A nanobody against a UPAR/Ly6 domain protein

The target is a UPAR/Ly6 domain-containing protein from the sea squirt Ciona intestinalis. Its sequence, possibly a single domain of the protein, is: MYLNYFVRPPRRGLRCLVCYKARSHEECEATGTIKRCLRNEQQCATDIRTLNWGRKEITKYCKQEAACLNERKQNPVDCRNNGPNKLCRCCCGSDLCNMDATLCTGSI

The starting binder is a nanobody of 114 residues: QVQLVESGGGLVQAEGSLRLSCLVSGDISGVYVLGWYRQAPGKQREFVARILSSGSTRYADSVRGRFTISKDNSKKTLYLQMGSLQPEDTAVYYCRLRTENEYWGQGTQVTVSS

Predicted complex (target, then binder):
Amino acid sequence: MYLNYFVRPPRRGLRCLVCYKARSHEECEATGTIKRCLRNEQQCATDIRTLNWGRKEITKYCKQEAACLNERKQNPVDCRNNGPNKLCRCCCGSDLCNMDATLCTGSI
Amino acid sequence: QVQLVESGGGLVQAEGSLRLSCLVSGDISGVYVLGWYRQAPGKQREFVARILSSGSTRYADSVRGRFTISKDNSKKTLYLQMGSLQPEDTAVYYCRLRTENEYWGQGTQVTVSS
């Protein structure tokens, strides 16, 4: 059994990474802040917009679960592998879960 | 109050290896990110590697495959194993802990001679 004293305490007020229009996940992590979300924000979000020439804009933030569920219905159309202006919107429900770049594959 | 103390820096020849340690003391509650940054003279501090409390790791492209970040929860110690060192790895290396706050160590000098 791990003695896991670096492990997070109970999830009161989910924590998420917050950044706006970063060019990479590395930039978002470097320049962003860790925010304790409001009570009605039960998800961490990552929005990845692909621009001209494959350039990315990455925004991460706290989000309401209802918005995440609605956006999941939109991903099959908005997060398609063709052309500029692709938008992938992903949510996760555990502490700091949006720190990891691998989450935005289209599922909640 | 949280304190971070780096050790393990020094002078090493190119292609050599070093292991940096960062001892974390104080009361750490919550989810955290532990990482290593470095700053060469005249340059901005740059990201090297970080490990989440879950164990998930991420590396800068310039060190991927040569450096390994790890932690020992029982010893409250973060490590950076540096292999295949090159002169451009010369820098002051800093340990960083992020929670809702940000904590930095005072740094340890790594010098790689050609």

Numbering is sequential along each chain and follows no antibody scheme. The site on the target includes an N-terminal loop from N4 to R11, strand residues such as R15, I34 and R36, the helical E26 and E29, and a loop region where L96 and M99 lie between the acids D95 and D100. All structures and outcomes described here are computed predictions, untested by experiment.

Each mutant is compared with the baseline, the best design so far. At first this is the starting nanobody, which the model cannot place reliably on the target.

The first mutant carries R58H in CDR2, replacing an arginine whose contacts are therefore unknown. The predicted verdict on this variant is that it is detrimental. Histidine is shorter and mostly uncharged, but its placement is also uncertain, so the loss cannot be traced to a contact. R58 stays.

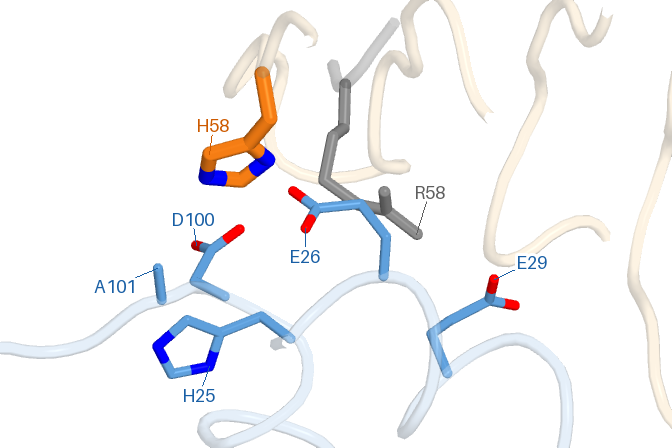
R58H, with the old side chain in gray, the new one in orange, and target H25, E26, E29, D100 and A101 in blue. These views use one predicted model apiece and draw its polar contacts as dashes; the discussion ignores those that don't recur across predictions.

R58Y exchanges the same arginine for a large, neutral aromatic residue. As long as R58Y is included, the binder is expected to underperform the baseline. No dependable binding geometry emerges, and the substitution is dropped.

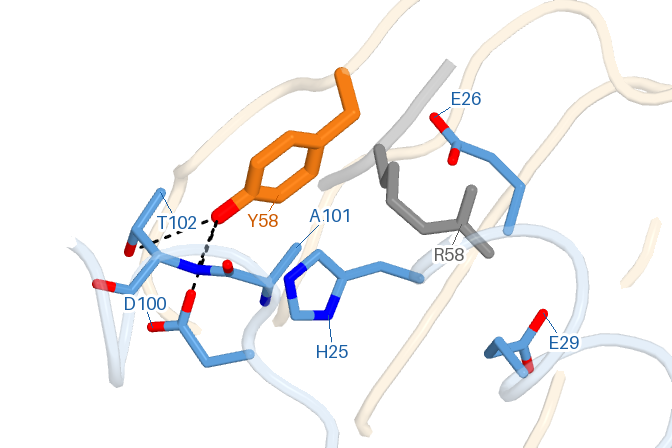
R58Y, shown with target H25, E26, E29, D100, A101 and T102.

R58T puts a small polar side chain there instead. The model suggests that this leaves affinity for the target lower than before, with the complex still unresolved. Since histidine, tyrosine and threonine all fall short, the charge or reach of arginine may matter, and it is retained.

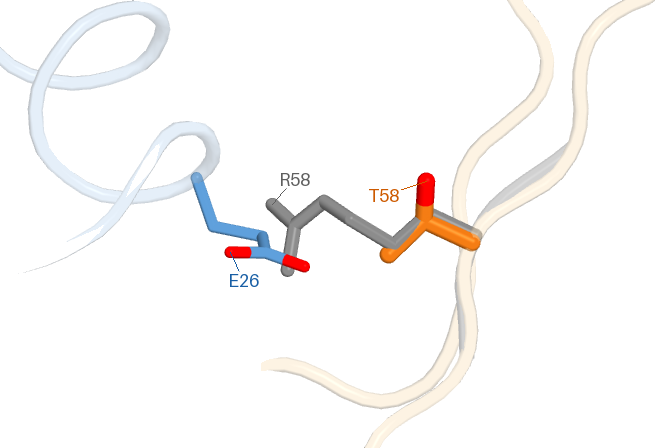
R58T beside target E26, with the old binder laid onto the new pose.

E100K reverses the charge of a CDR3 glutamate that has no established partner yet. What happens to predicted binding is that it goes down. The position may prefer an acid, although the mutant offers no trustworthy contacts to show why. The baseline is unchanged.

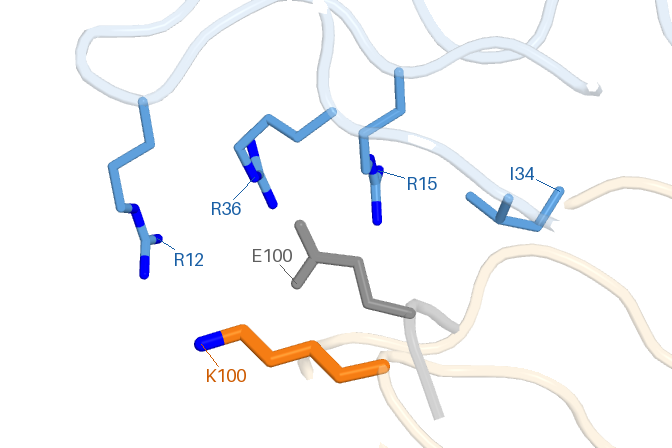
E100K, shown with target R12, R15, I34 and R36.

R50Q replaces another CDR2 arginine, also without assigned contacts, with a neutral amide. The computed verdict is unfavorable. The binder's orientation remains uncertain, so the loss of a useful positive charge is only a possible explanation. R50 is kept.

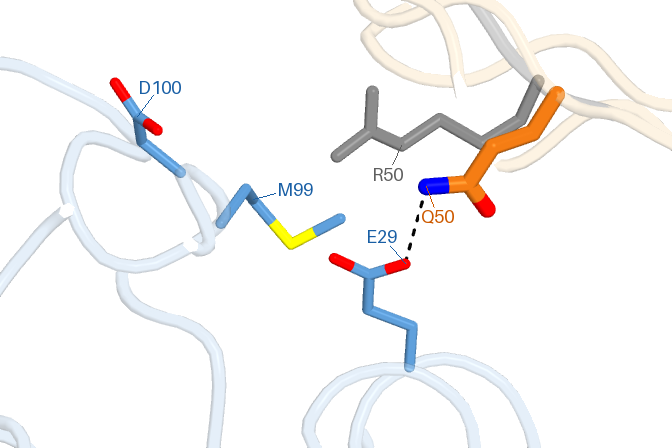
R50Q, shown with target E29, M99 and D100.

V33W greatly enlarges a CDR1 valine whose relation to the target is undefined. With V33W included, the binder is predicted to track the baseline closely. The tryptophan can be located, resting against target M99, but this hydrophobic contact brings no evident net advantage and the substitution is not carried forward.

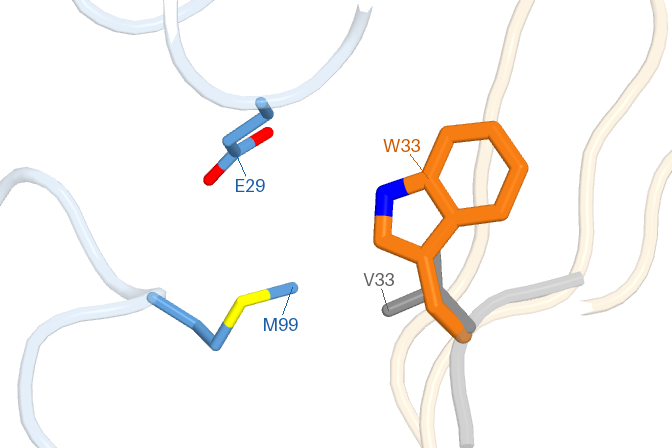
V33W beside target E29 and M99, with the old binder laid onto the new pose.

L52G removes the side chain of a CDR2 leucine with no known partner so far. The model suggests that affinity ends up lower than before. It finds no reliable arrangement for the mutant; lost hydrophobic surface or a more flexible loop could be responsible. Leucine stays.

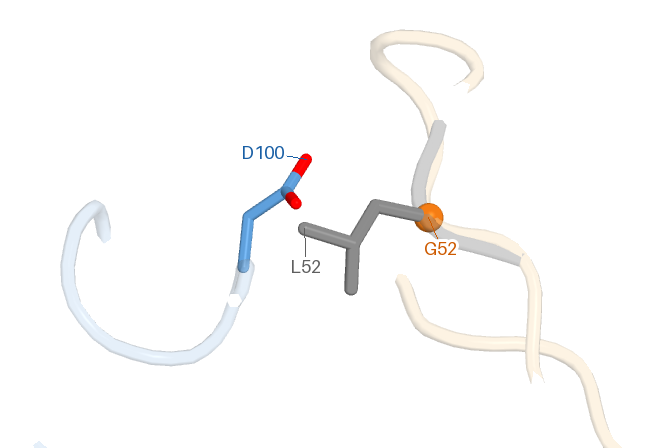
L52G beside target D100, with the old binder laid onto the new pose.

I28V shortens a CDR1 isoleucine, likewise of unknown contacts, by one carbon. Predicted binding goes up sharply, and this mutant becomes the baseline. The nanobody now takes a defined position, yet V28 only grazes target R8, which does not explain so large a gain. Perhaps the smaller side chain lets CDR1 adopt a shape that fits the target better.

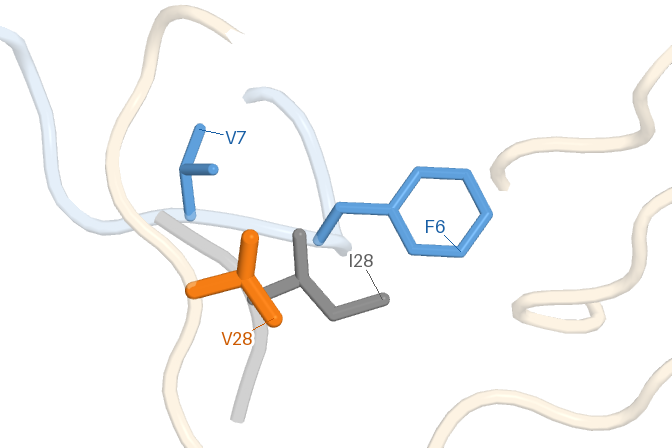
I28V, shown with target F6 and V7.

L52S, made with I28V in place, puts serine where leucine is now seen to lie against target M99. The prediction for this variant is strongly detrimental. The model can no longer settle on a complex, plausibly because a small polar residue cannot supply the nonpolar packing that methionine favors. The substitution is discarded.

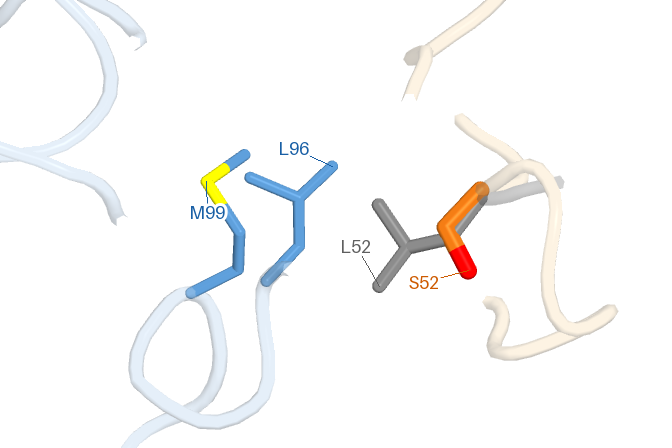
L52S laid onto the earlier design's pose, with target L96 and M99.

S53L makes the neighboring CDR2 serine, which has no persistent contact with the target, larger and hydrophobic. As long as it carries S53L, the binder is expected to fall far below the baseline. The defined orientation is lost again. Contacts do not account for this, though leucine might crowd or reshape the loop, and S53 is kept.

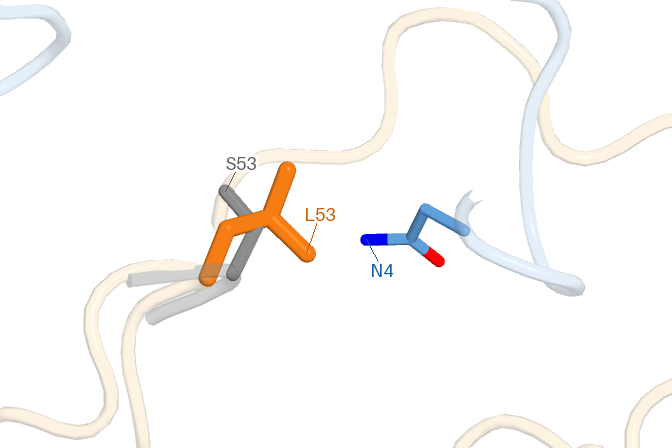
S53L laid onto the earlier design's pose, with target N4.

R98T replaces a CDR3 arginine that hydrogen-bonds to the backbone of target E29 and G32. The model suggests that R98T leaves affinity lower than before. The binder shifts, with T98 lying against target I34 and binder R58 gaining contact with target E29. This packing apparently cannot make up for the hydrogen bonds, which threonine is probably too short to form. R98 remains.

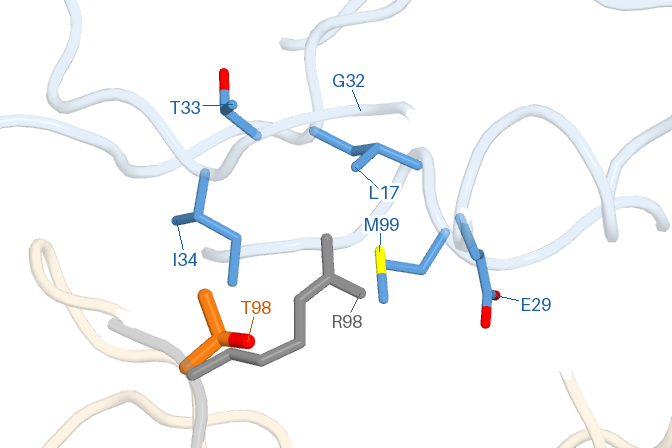
R98T, shown with target L17, E29, G32, T33, I34 and M99.

L52I swaps the CDR2 leucine that touches target M99 for its isomer. What happens to computed binding is that it goes up, and L52I joins I28V in the baseline. Isoleucine keeps the contact with M99 and also reaches target L96. Size and hydrophobicity hardly change, so the likely cause is shape: branching nearer the backbone seems to suit this patch.

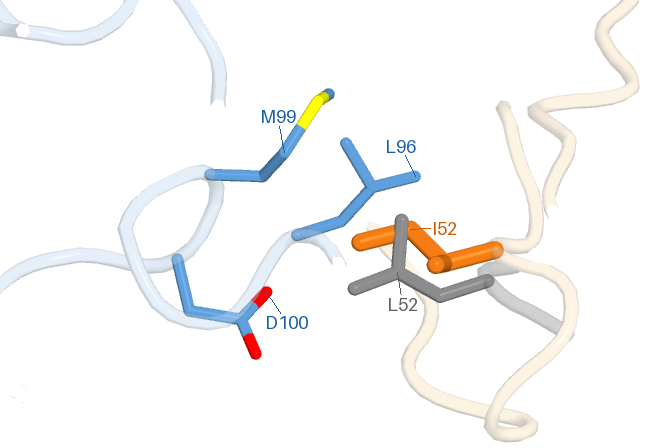
L52I, shown with target L96, M99 and D100.

I52M replaces that isoleucine, seated on target L96 and M99, with a flexible, unbranched chain. The modelled verdict is that it is highly detrimental. Methionine touches the same residues, but the nanobody moves. Binder V31 trades packing against target R15 for a hydrogen bond from its own backbone, and binder Y37 and F47 meet target A30 and E26, respectively. Binder R50 loses its salt bridge to target D100. The longer side chain may displace the binder at a cost the new contacts cannot repay, and I52 stays.

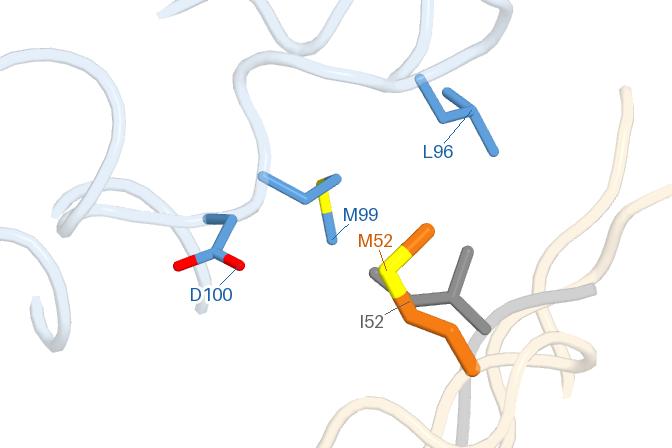
I52M, shown with target L96, M99 and D100.

S29D introduces an acid in CDR1, where serine only brushes target R15. With S29D included, the binder is predicted to outbind the baseline. The aspartate forms a salt bridge with R15, and it both lies against target R11 and hydrogen-bonds to that residue's backbone. A negative charge probably complements this arginine-rich surface, and the substitution is added to the baseline.

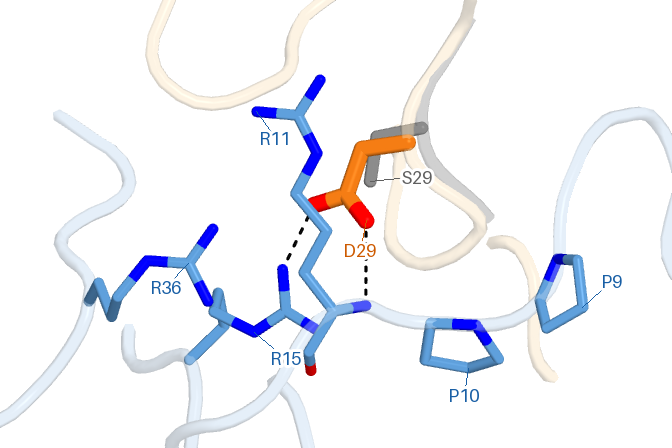
S29D, shown with target P9, P10, R11, R15 and R36.

E100W puts tryptophan in place of the CDR3 glutamate, which now forms a salt bridge with target R36. The model suggests that this leaves affinity far lower than before. The ring lies against target R15 and R36, but the ion pair is gone. Together with E100K, this implies that negative charge serves better here than bulk or a positive charge. E100 is retained.

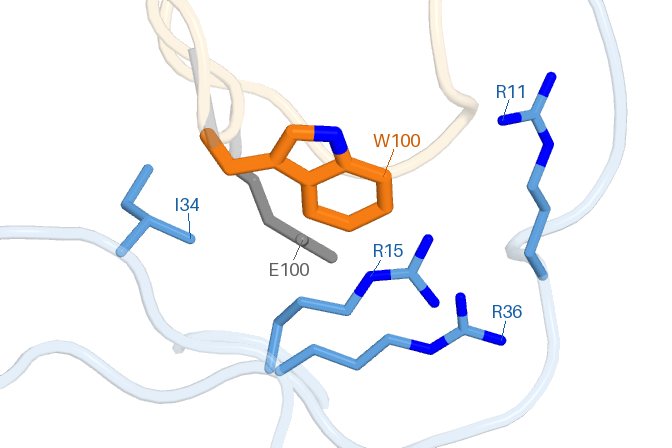
E100W, shown with target R11, R15, I34 and R36.

T99N alters the adjacent CDR3 threonine, which makes only glancing contact with target I34. Predicted binding stays put. Asparagine touches I34 just as lightly, while binder E100 gains packing and a salt bridge with target R15. That arginine already has a partner in binder D29, which may be why another acid adds little. The baseline keeps T99.

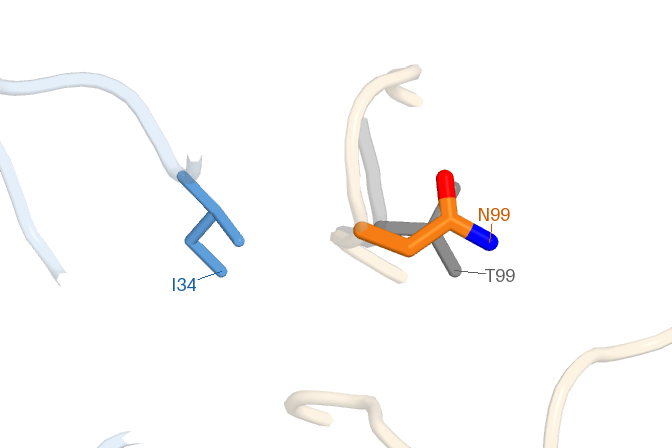
T99N, shown with target I34.

R50E reverses the charge of the CDR2 arginine that lies against target E29 and forms salt bridges with it and with target D100. The predicted effect is severely detrimental. No reliable complex remains, most likely because glutamate is repelled by the acids that arginine paired with. The earlier loss with neutral R50Q fits a need for positive charge, and R50 stays.

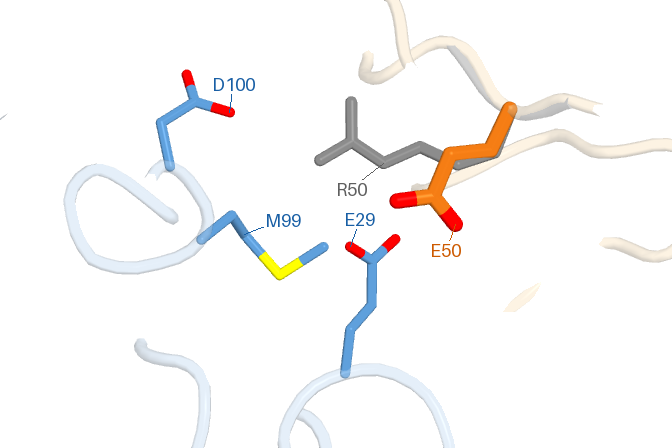
R50E laid onto the earlier design's pose, with target E29, M99 and D100.

The best design overall is I28V+L52I+S29D, which has a confidently modelled interface and is predicted to bind far better than the starting nanobody. Its sequence is: QVQLVESGGGLVQAEGSLRLSCLVSGDVDGVYVLGWYRQAPGKQREFVARIISSGSTRYADSVRGRFTISKDNSKKTLYLQMGSLQPEDTAVYYCRLRTENEYWGQGTQVTVSS

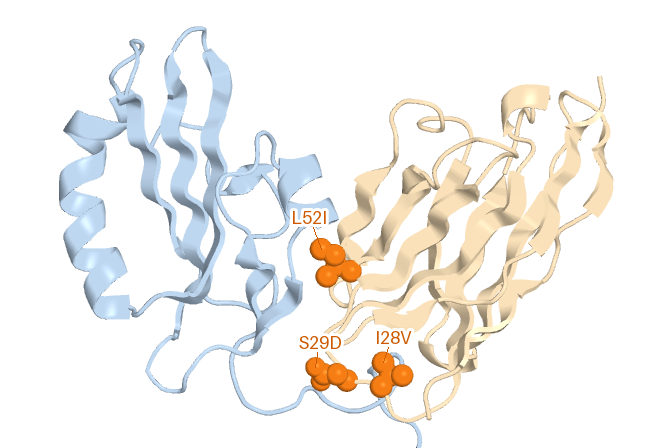
The whole final complex, with the target in pale blue, the binder in pale orange, and the side chains that differ from the start as orange spheres.

The predictions favor a binder that matches the target's charges region by region. On the basic side, binder D27, D29 and E100 pair with target R8, R15 and R36, respectively. On the acidic side, binder R50 bridges target E29 and D100, R58 also pairs with target E29, and S56 hydrogen-bonds to target D100. Binder R98 provides the long hydrogen-bond donor that reaches the target backbone at E29 and G32.

The favored nonpolar contacts depend on precise shape. Among the residues tried, isoleucine is best at binder position 52, against target L96 and M99, and valine at position 28, where it rests on target V7 in the final complex. Binder V24, Y32, L34, N73 and K76 surround target F6, binder G30 makes a backbone hydrogen bond with target R8, and binder V31 touches target P10, R15, D95 and L96, although no mutant tests these positions.

The predictions argue against replacing the binder's arginines at 50, 58 and 98, removing its acid at 100, putting glycine, serine or methionine at 52, or enlarging S53 to leucine. New contacts alone do not ensure better predicted binding to this target, particularly when an existing salt bridge or hydrogen bond is given up to make them.